# Reshaping a nanobody against a 2'-5' RNA ligase family protein

The target is a 2'-5' RNA ligase family protein from *Microbacterium*.

Target sequence: MPEPRYGIFLRPDPTLAWAVTQITHALRAQFGLLSSAAFPPHVTIQGSLAITTSVEELEAAVDRAITARPPLLLINTGIRTPDPGIPIDVHTDERGEPNTELQRLAHAIFDAVLPLGVVGDDRLSPRTPQAFHAHLSLASHDLARRPDLYREVRDFVEGLPIVIPSRSFCDTVSLFEFHTERSWYDAWWETLTWRHLRSWTLR

Starting nanobody, numbered sequentially along the chain: QVQLVESGGGLVQPGGSLRLSCAASRSISSFIRMGWYRQAPGKERESVASHTNDGRIYYADSVKGRFTISRDNAKNTVYLQMNSLKPEDTAVYYCTTLGPFDSPYSWGQGTQVTVSS

Predicted starting complex, target first:
């Protein structure tokens, strides 16, 4: 079994979280798409993180990075296209300008986890702020392998009687530990499991 | 983080051929998907061809039978052989990758293909 990976996620408020859950579970039922449904609804701040230190050190680093950081308002600017999957884009404000508090959170968490991460391997290393683009995935890696299904899946999502909120008030950051019996470089979603380690409230 | 460098674009007459190359800074055998998108002036970027690590190959209907995607793992390079080129194929062509678990998508800077008499 491969070594565990870690994710530091911003949690959408309950209304957006429920909309995402309904959609990902519908896609699982209709198309067998698992890669997004295997996660709780989330915005990835740091994902696929491998650490060279203890989980306790990781928790402490995240705790310090988020201390005294305010809650965030995310703006849903629609499904981002082109994309091999189906992500809800929440990266900017409604005018396309930077979401300053979101960017600050992403930078702070990057700075905090950088010393704990693997160096020199972009598949394992902490993601730089330049690579950060905030979104919630409705369909991801397994749809990306099936571009022949993309249009049908996209049309199915657009036809669902599920209203996706235009805004999400987010006040929670969570840390997760991930495991798979597969390779992290292949069909990891088929056996993905996770353990919630800790949540923090932004103030 | 992974760097993608496209080459092979240029000006060609209708009916001609070009081969695009995309060299990756890391082993391409670890990507779940590599592929090509294109964007013509005033149009949305569209998927053209892709190759997944499980061996599946996708082509857009507009290019089937004319374009061939291939890869050379030893050179960490993905190719797009474009035959029977038409003016409608004029676009900037972008190489893309989809990496492992929760990796961001990567894009090259693009290479211009112009099909004009």

Every structure and binding outcome here is computed, and none has been measured.

## CDR3, CDR1 and their neighbours

Does D102R damage the interface? The binder's D102, in CDR3, rests on target G47 and makes a backbone hydrogen bond to target R127. Yes, predicted binding suffers badly. The variant has no reliable pose, though repulsion between the new arginine and R127 is a plausible cause.

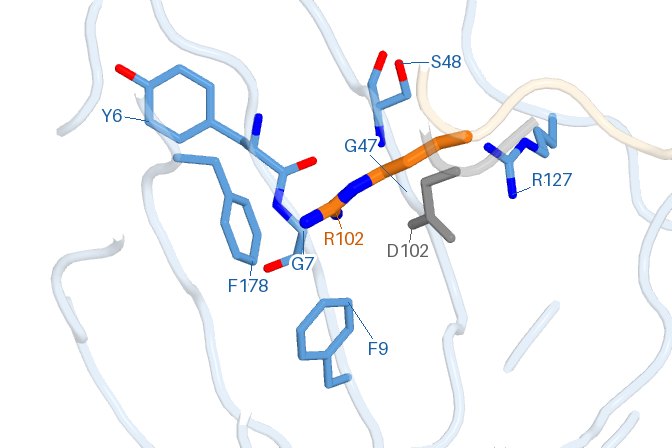
D102R overlaid on the earlier pose near target G47 and R127, with the old side chain gray, the new one orange and target residues blue. Here and below, any dashes link polar atoms that lie close in one sampled model; only those that persist from model to model count as bonds in the text.

Is I32L with P104L an upgrade or a downgrade? Binder I32 lies against target H141 and R145, while binder P104 grazes target R127 and A131. Neither: the prediction is a sideways move, and the starting design stays. L32 adds target Y185 and D186, and L104 meets R127, but binder G99 loses its hydrogen bond to H141, perhaps cancelling the gains.

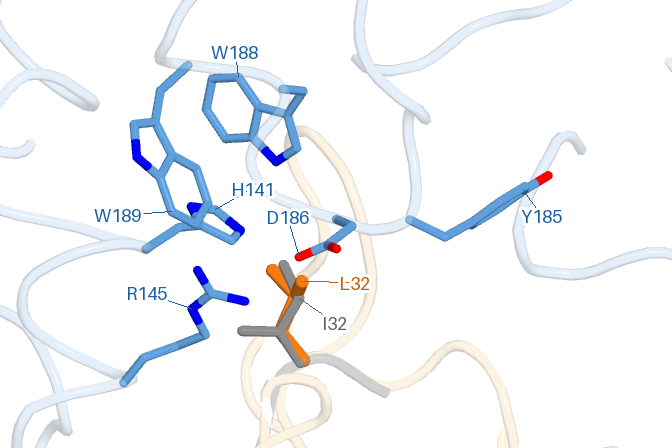
I32L beside target H141, R145, Y185 and D186.

What does S30K do to target engagement? Binder S30, in CDR1, only brushes target R123 and Y185. Predicted engagement is stronger, and S30K is carried forward. The longer lysine lies against both residues, and that packing apparently outweighs the cost of a positive charge near R123.

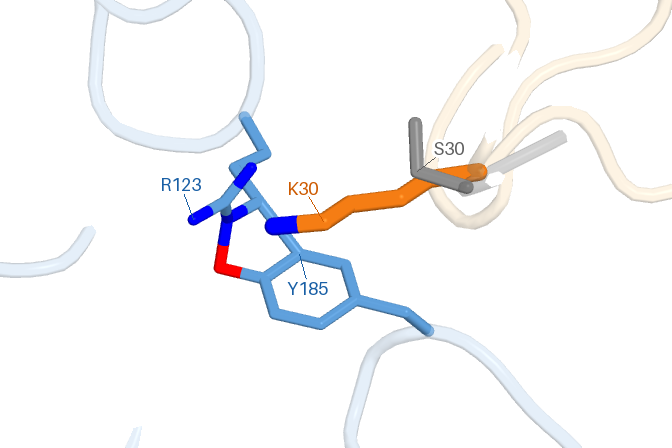
S30K beside target R123 and Y185.

## The CDR3 tip and CDR2

Do D54N, F101P and D102N strengthen the binder's hold? Binder D54 and D102 form salt bridges with target R145 and R127 respectively, and binder F101 contacts target R5, S48 and W184. No, predicted binding gets far weaker, with no dependable pose. Removing two charge pairs and an aromatic ring together may be too much, but their effects cannot be separated.

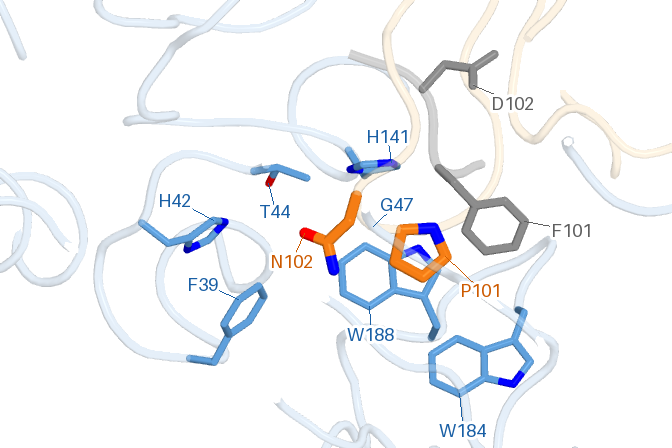
F101P and D102N near target F39, G47, W184 and W188.

Do D54W and P100T harm the interface? Binder D54 pairs with target R145, while binder P100 leans on target Y185 and hydrogen bonds through its backbone to target H141 and W188. Yes, modelled binding suffers severely. Again the pose is uncertain. Tryptophan cannot replace the negative charge, and threonine may loosen a loop that proline holds in shape.

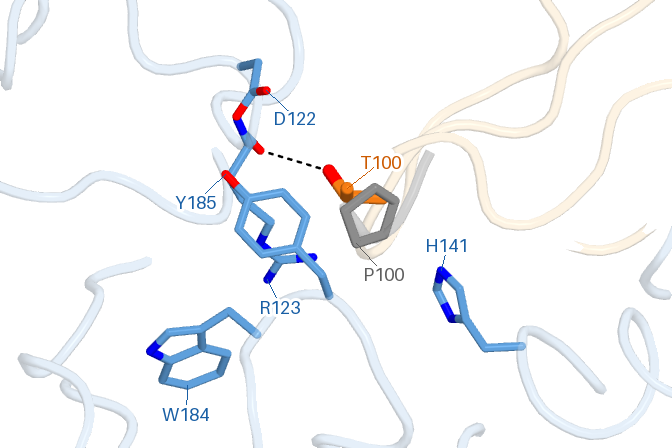
P100T near target H141, W184 and Y185.

Is D102G with Y105N a step up or down? Binder D102 has its salt bridge to target R127, and binder Y105 covers target P84. It is a predicted step up, and both substitutions are kept. G102 holds R127 through its backbone, while N105 retains P84 and adds a hydrogen bond to target D83, although binder P100 loses its bond to target H141. Glycine's flexibility, the new polar contact or both could be responsible.

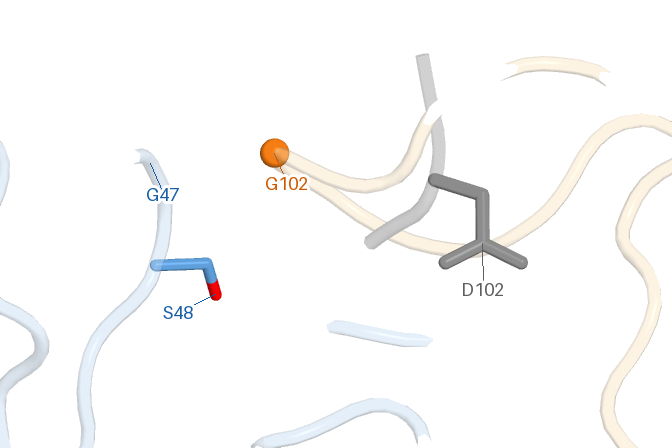
D102G near target G47 and S48, with the old binder overlaid on the new pose.

How do F31W, S50T and F101P affect engagement? Binder F31 has no lasting contact, S50 skims target P147, and binder F101 nestles among target F39, S48, F178, W184 and W188. Computed engagement is much weaker. W31 still finds no partner and T50 meets P147, but P101 loses F39, F178 and the backbone hydrogen bond to W184. Proline lacks both an aromatic ring and a backbone NH, making it the likeliest cause.

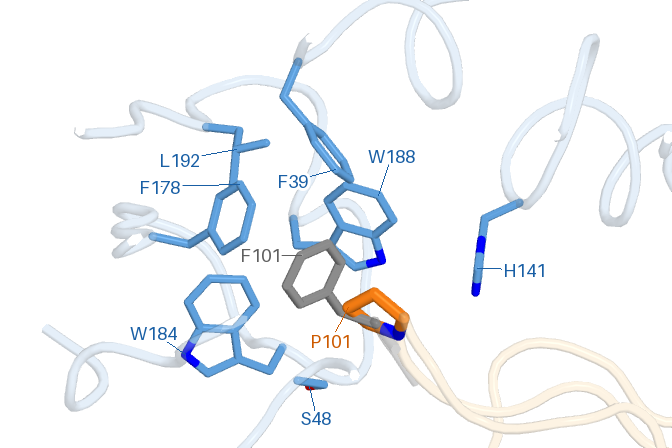
F101P among target F39, F178, W184 and W188.

## Around target P84 and R145

Does N105F tighten the hold? Binder N105 hydrogen bonds to target D83 and touches target P84. No, predicted binding stays roughly where it was, so N105 remains. Phenylalanine keeps P84 but gives up the hydrogen bond. New bonds from binder N53 and P100 to target D186 and H141, respectively, may compensate.

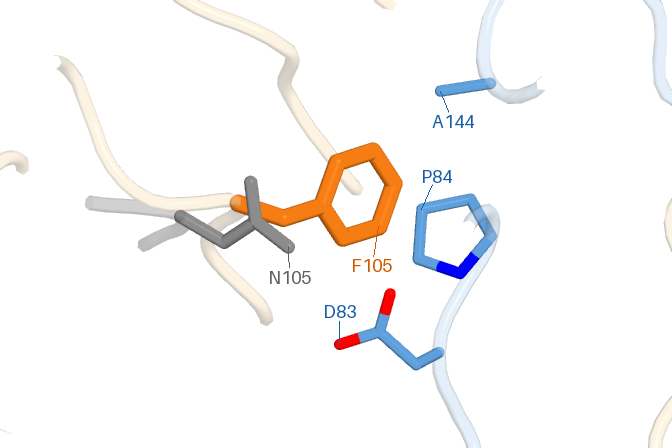
N105F beside target D83, P84 and A144.

Do R33L, P104E and N105F together damage the interface? Binder R33 bonds to the backbone of target A144 and touches target P147, P104 grazes target R127, and N105 holds target D83 and P84. No, predicted binding benefits, and all three join the best design so far.

L33 lies along target R145, E104 forms a salt bridge with R127 and touches target H135, and F105 spans D83, P84 and A144. Since N105F alone makes little difference, the gain probably involves the other substitutions, with the new charge pair an appealing explanation.

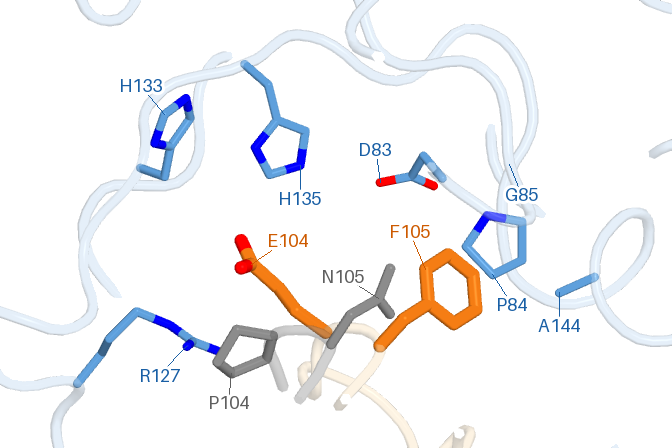
N105F and P104E near target D83, P84, R127 and H135.

Is T52Y with G99P an upgrade or a downgrade? Binder T52 sits against target R145, and binder G99 hardly reaches target H141. It is a large predicted downgrade. Y52 hydrogen bonds to the R145 backbone and P99 to H141, yet binder L33 loses R145 and binder F101 loses target L192. Added bulk or a stiffer backbone may displace these side chains.

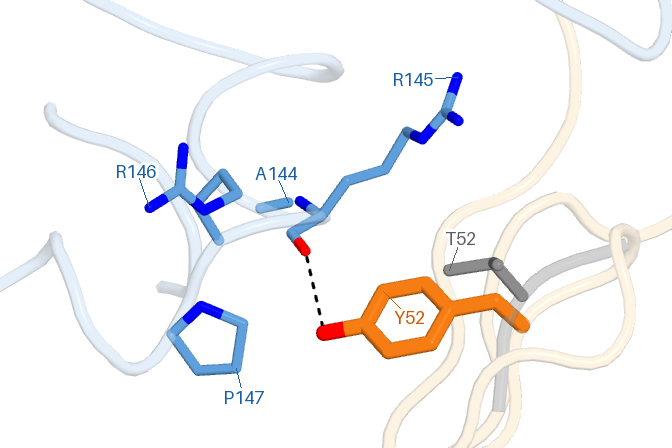
T52Y beside target A144, R145, R146 and P147.

What follows from F105L? The binder's F105 ring covers target D83, P84 and A144. Engagement is predicted to weaken. Leucine keeps D83 and P84 but misses A144. Elsewhere, binder L33, E44 and S47 lose their respective contacts with target R145, R151 and P147. Offering neither phenylalanine's reach nor asparagine's hydrogen bond, leucine may let this face of the binder shift.

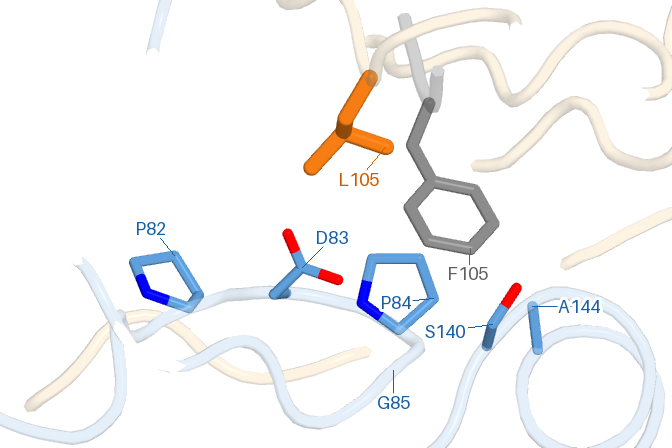
F105L beside target D83, P84 and A144.

Do I32L, T52Y and G55D improve the grip? Binder I32 touches target R145, Y185 and D186, binder T52 also meets R145, and binder G55 has no stable partner. No, modelled binding gets weaker. L32 trades Y185 and D186 for target H141, Y52 stays on R145, and D55 gains nothing. Binder L33 slips off R145 in both trials containing T52Y, which hints at crowding without proving it.

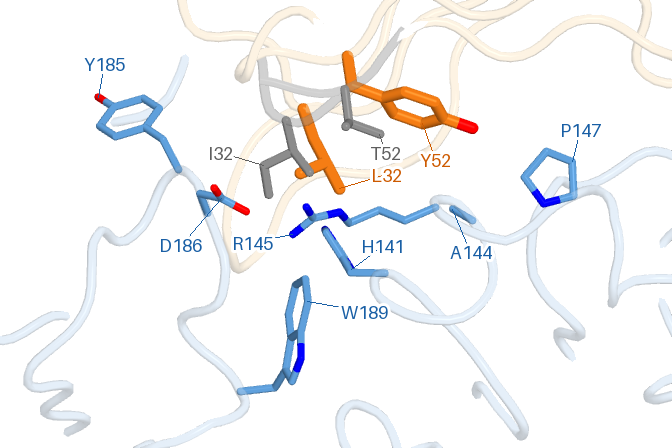
I32L and T52Y near target H141, R145, Y185 and D186.

## Across the three binding loops

Do K30R, S50G and E104L hurt the interface? Binder K30 rests on target Y185, S50 brushes target P147, and E104 pairs with target R127 while touching target H135. Yes, binding is expected to suffer. R30 gains a salt bridge to target D121 and a hydrogen bond to Y185, but approaches the positive target R123. G50 makes no lasting contact, and L104 touches R127 without balancing its charge. Losing that salt bridge may be the main cost.

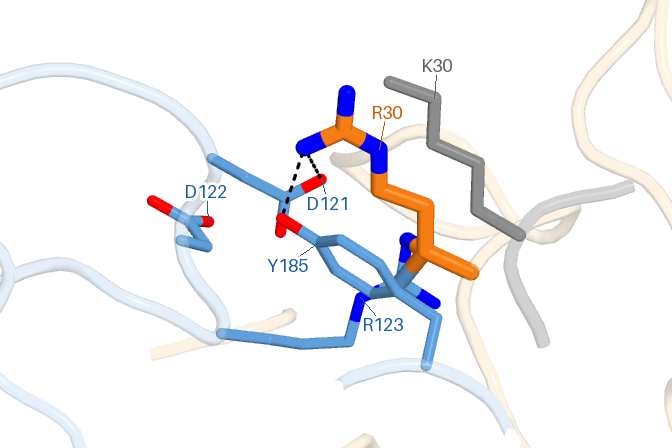
K30R near target D121, R123 and Y185.

Are L33R, L98Q and F101Y a step up or down? Binder L33 contacts target R145, L98 contacts target H141, and F101 fills the target's aromatic pocket. The prediction is a steep step down. R33 turns to target P84, and Q98 hydrogen bonds to H141. Y101 loses target F178 and L192, along with the backbone bond to target W184. The pocket may accommodate a hydroxyl poorly, although this trial does not isolate it.

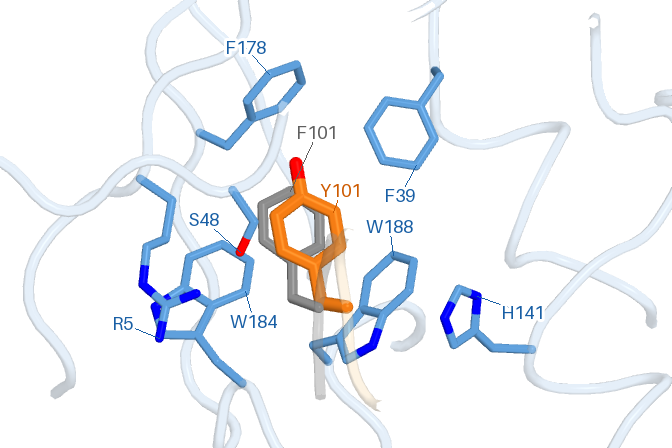
F101Y among target F39, F178, W184 and W188.

What do D54L and Y58S mean for engagement? In CDR2, D54 forms its salt bridge with target R145, and Y58 lies over target P147 and D148. Predicted engagement is far weaker. L54 only skims R145 and target D186, and S58 has no steady contact. The loop probably misses the charge pair, the broad ring or both.

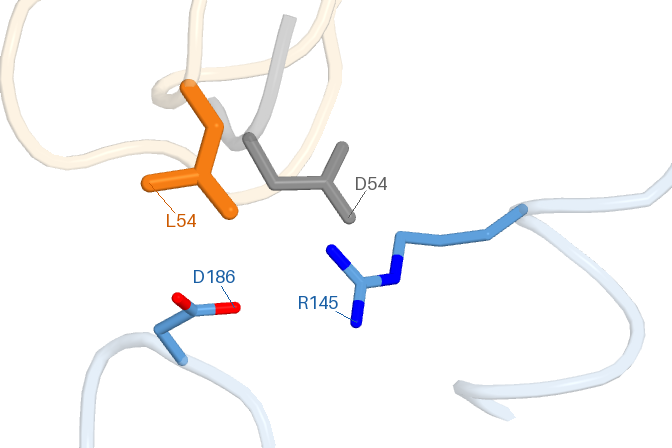
D54L near target R145 and D186.

Do K30L, T52D and G102N strengthen the hold? Binder K30 touches target Y185, T52 touches target R145, and G102 now just grazes target S48 and R127. No, computed binding stays about level, and none is kept. L30 spreads over target D122, R123 and Y185, D52 forms a salt bridge with R145, and N102 hydrogen bonds to target T44 beside target G47. The cost of stripping water from polar groups may offset these gains.

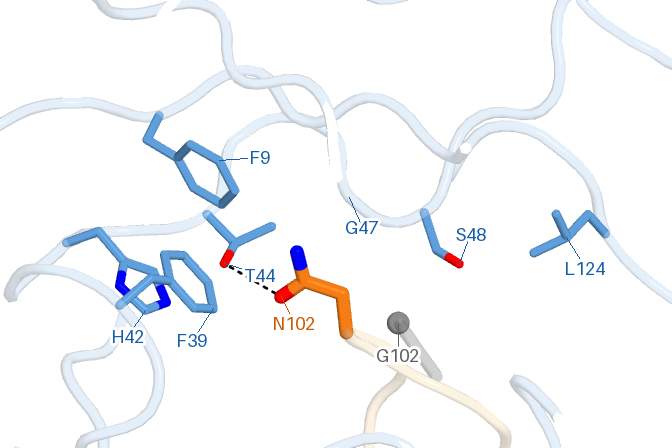
G102N near target T44, G47 and S48.

Do I32R, L98E and E104K damage the interface? Binder I32 contacts target R145, Y185 and D186, binder L98 meets target H141, and binder E104 pairs with target R127. Yes, predicted binding suffers. R32 forms a salt bridge with D186 but sits near the like charge of R145, which now pairs with E98 and leaves binder T52 and D54. K104 abandons R127 for target H133. The new charge pairs seem not to repay those lost.

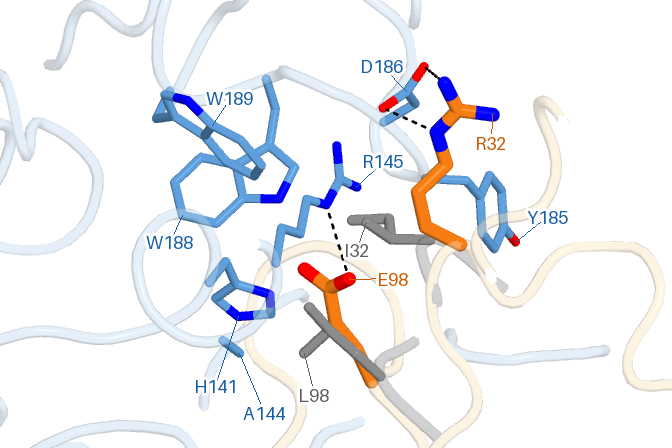
I32R and L98E near target H141, R145 and D186.

Is L33I an upgrade or a downgrade? Binder L33 lies against target R145. Neither: predicted binding is about the same, and leucine stays. Isoleucine keeps R145 and adds target A144, while binder Q1 picks up target T128 and A131. The site appears to accept either of these similarly sized hydrophobic side chains.

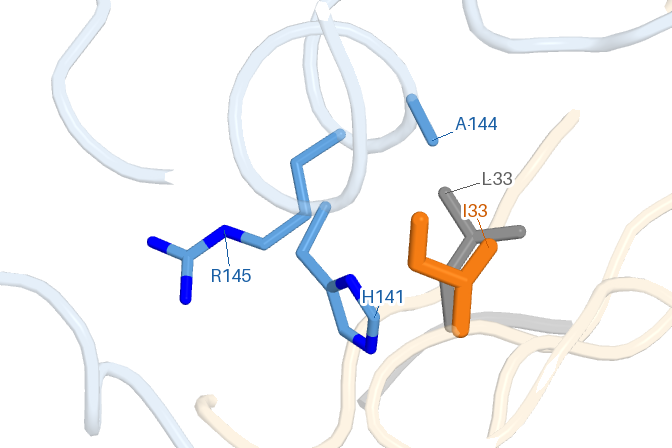
L33I beside target H141, A144 and R145.

## What this target wants from a binder

The best design overall carries S30K, R33L, D102G, P104E and Y105F, the last by way of asparagine. It is predicted to bind far better than the starting nanobody, with a confidently modelled interface.

Final sequence: QVQLVESGGGLVQPGGSLRLSCAASRSISKFILMGWYRQAPGKERESVASHTNDGRIYYADSVKGRFTISRDNAKNTVYLQMNSLKPEDTAVYYCTTLGPFGSEFSWGQGTQVTVSS

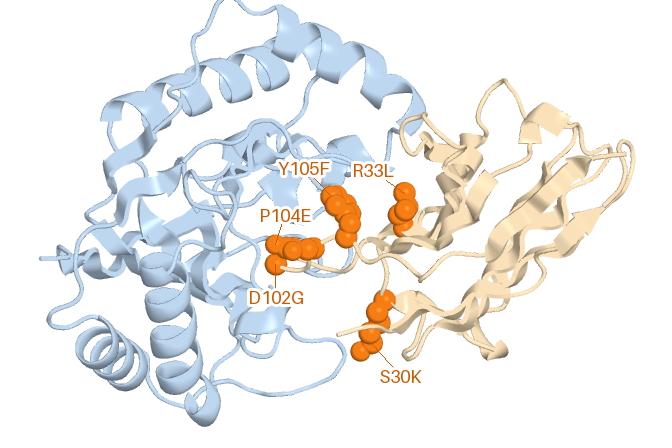
The final complex, with the target pale blue, the binder pale orange and side chains that differ from the start as orange spheres.

The predictions favor phenylalanine at binder position 101, seated among target F39, F178, W184 and W188 with its backbone free to hydrogen bond. They also favor acidic side chains facing the target's arginines: binder D54 for R145 and binder E104 for R127. Around these anchors, the binder's hydrophobic I32, L33 and L98 cover the target's H141 and R145 region, binder Y58 covers target P147, and binder F105 suits the patch at target P84 better than leucine does. A long side chain at binder position 30 reaches target Y185, while a small, neutral one fits at 102.

The clearest things to avoid are arginine at 102 and leucine at 105, each tested alone. Replacing binder F101, D54 or E104, altering G99 or P100, and putting tyrosine at 52 all accompany weaker predicted binding, though only in combination with other substitutions. Extra hydrogen bonds or salt bridges do not reliably help when they come at the expense of existing contacts.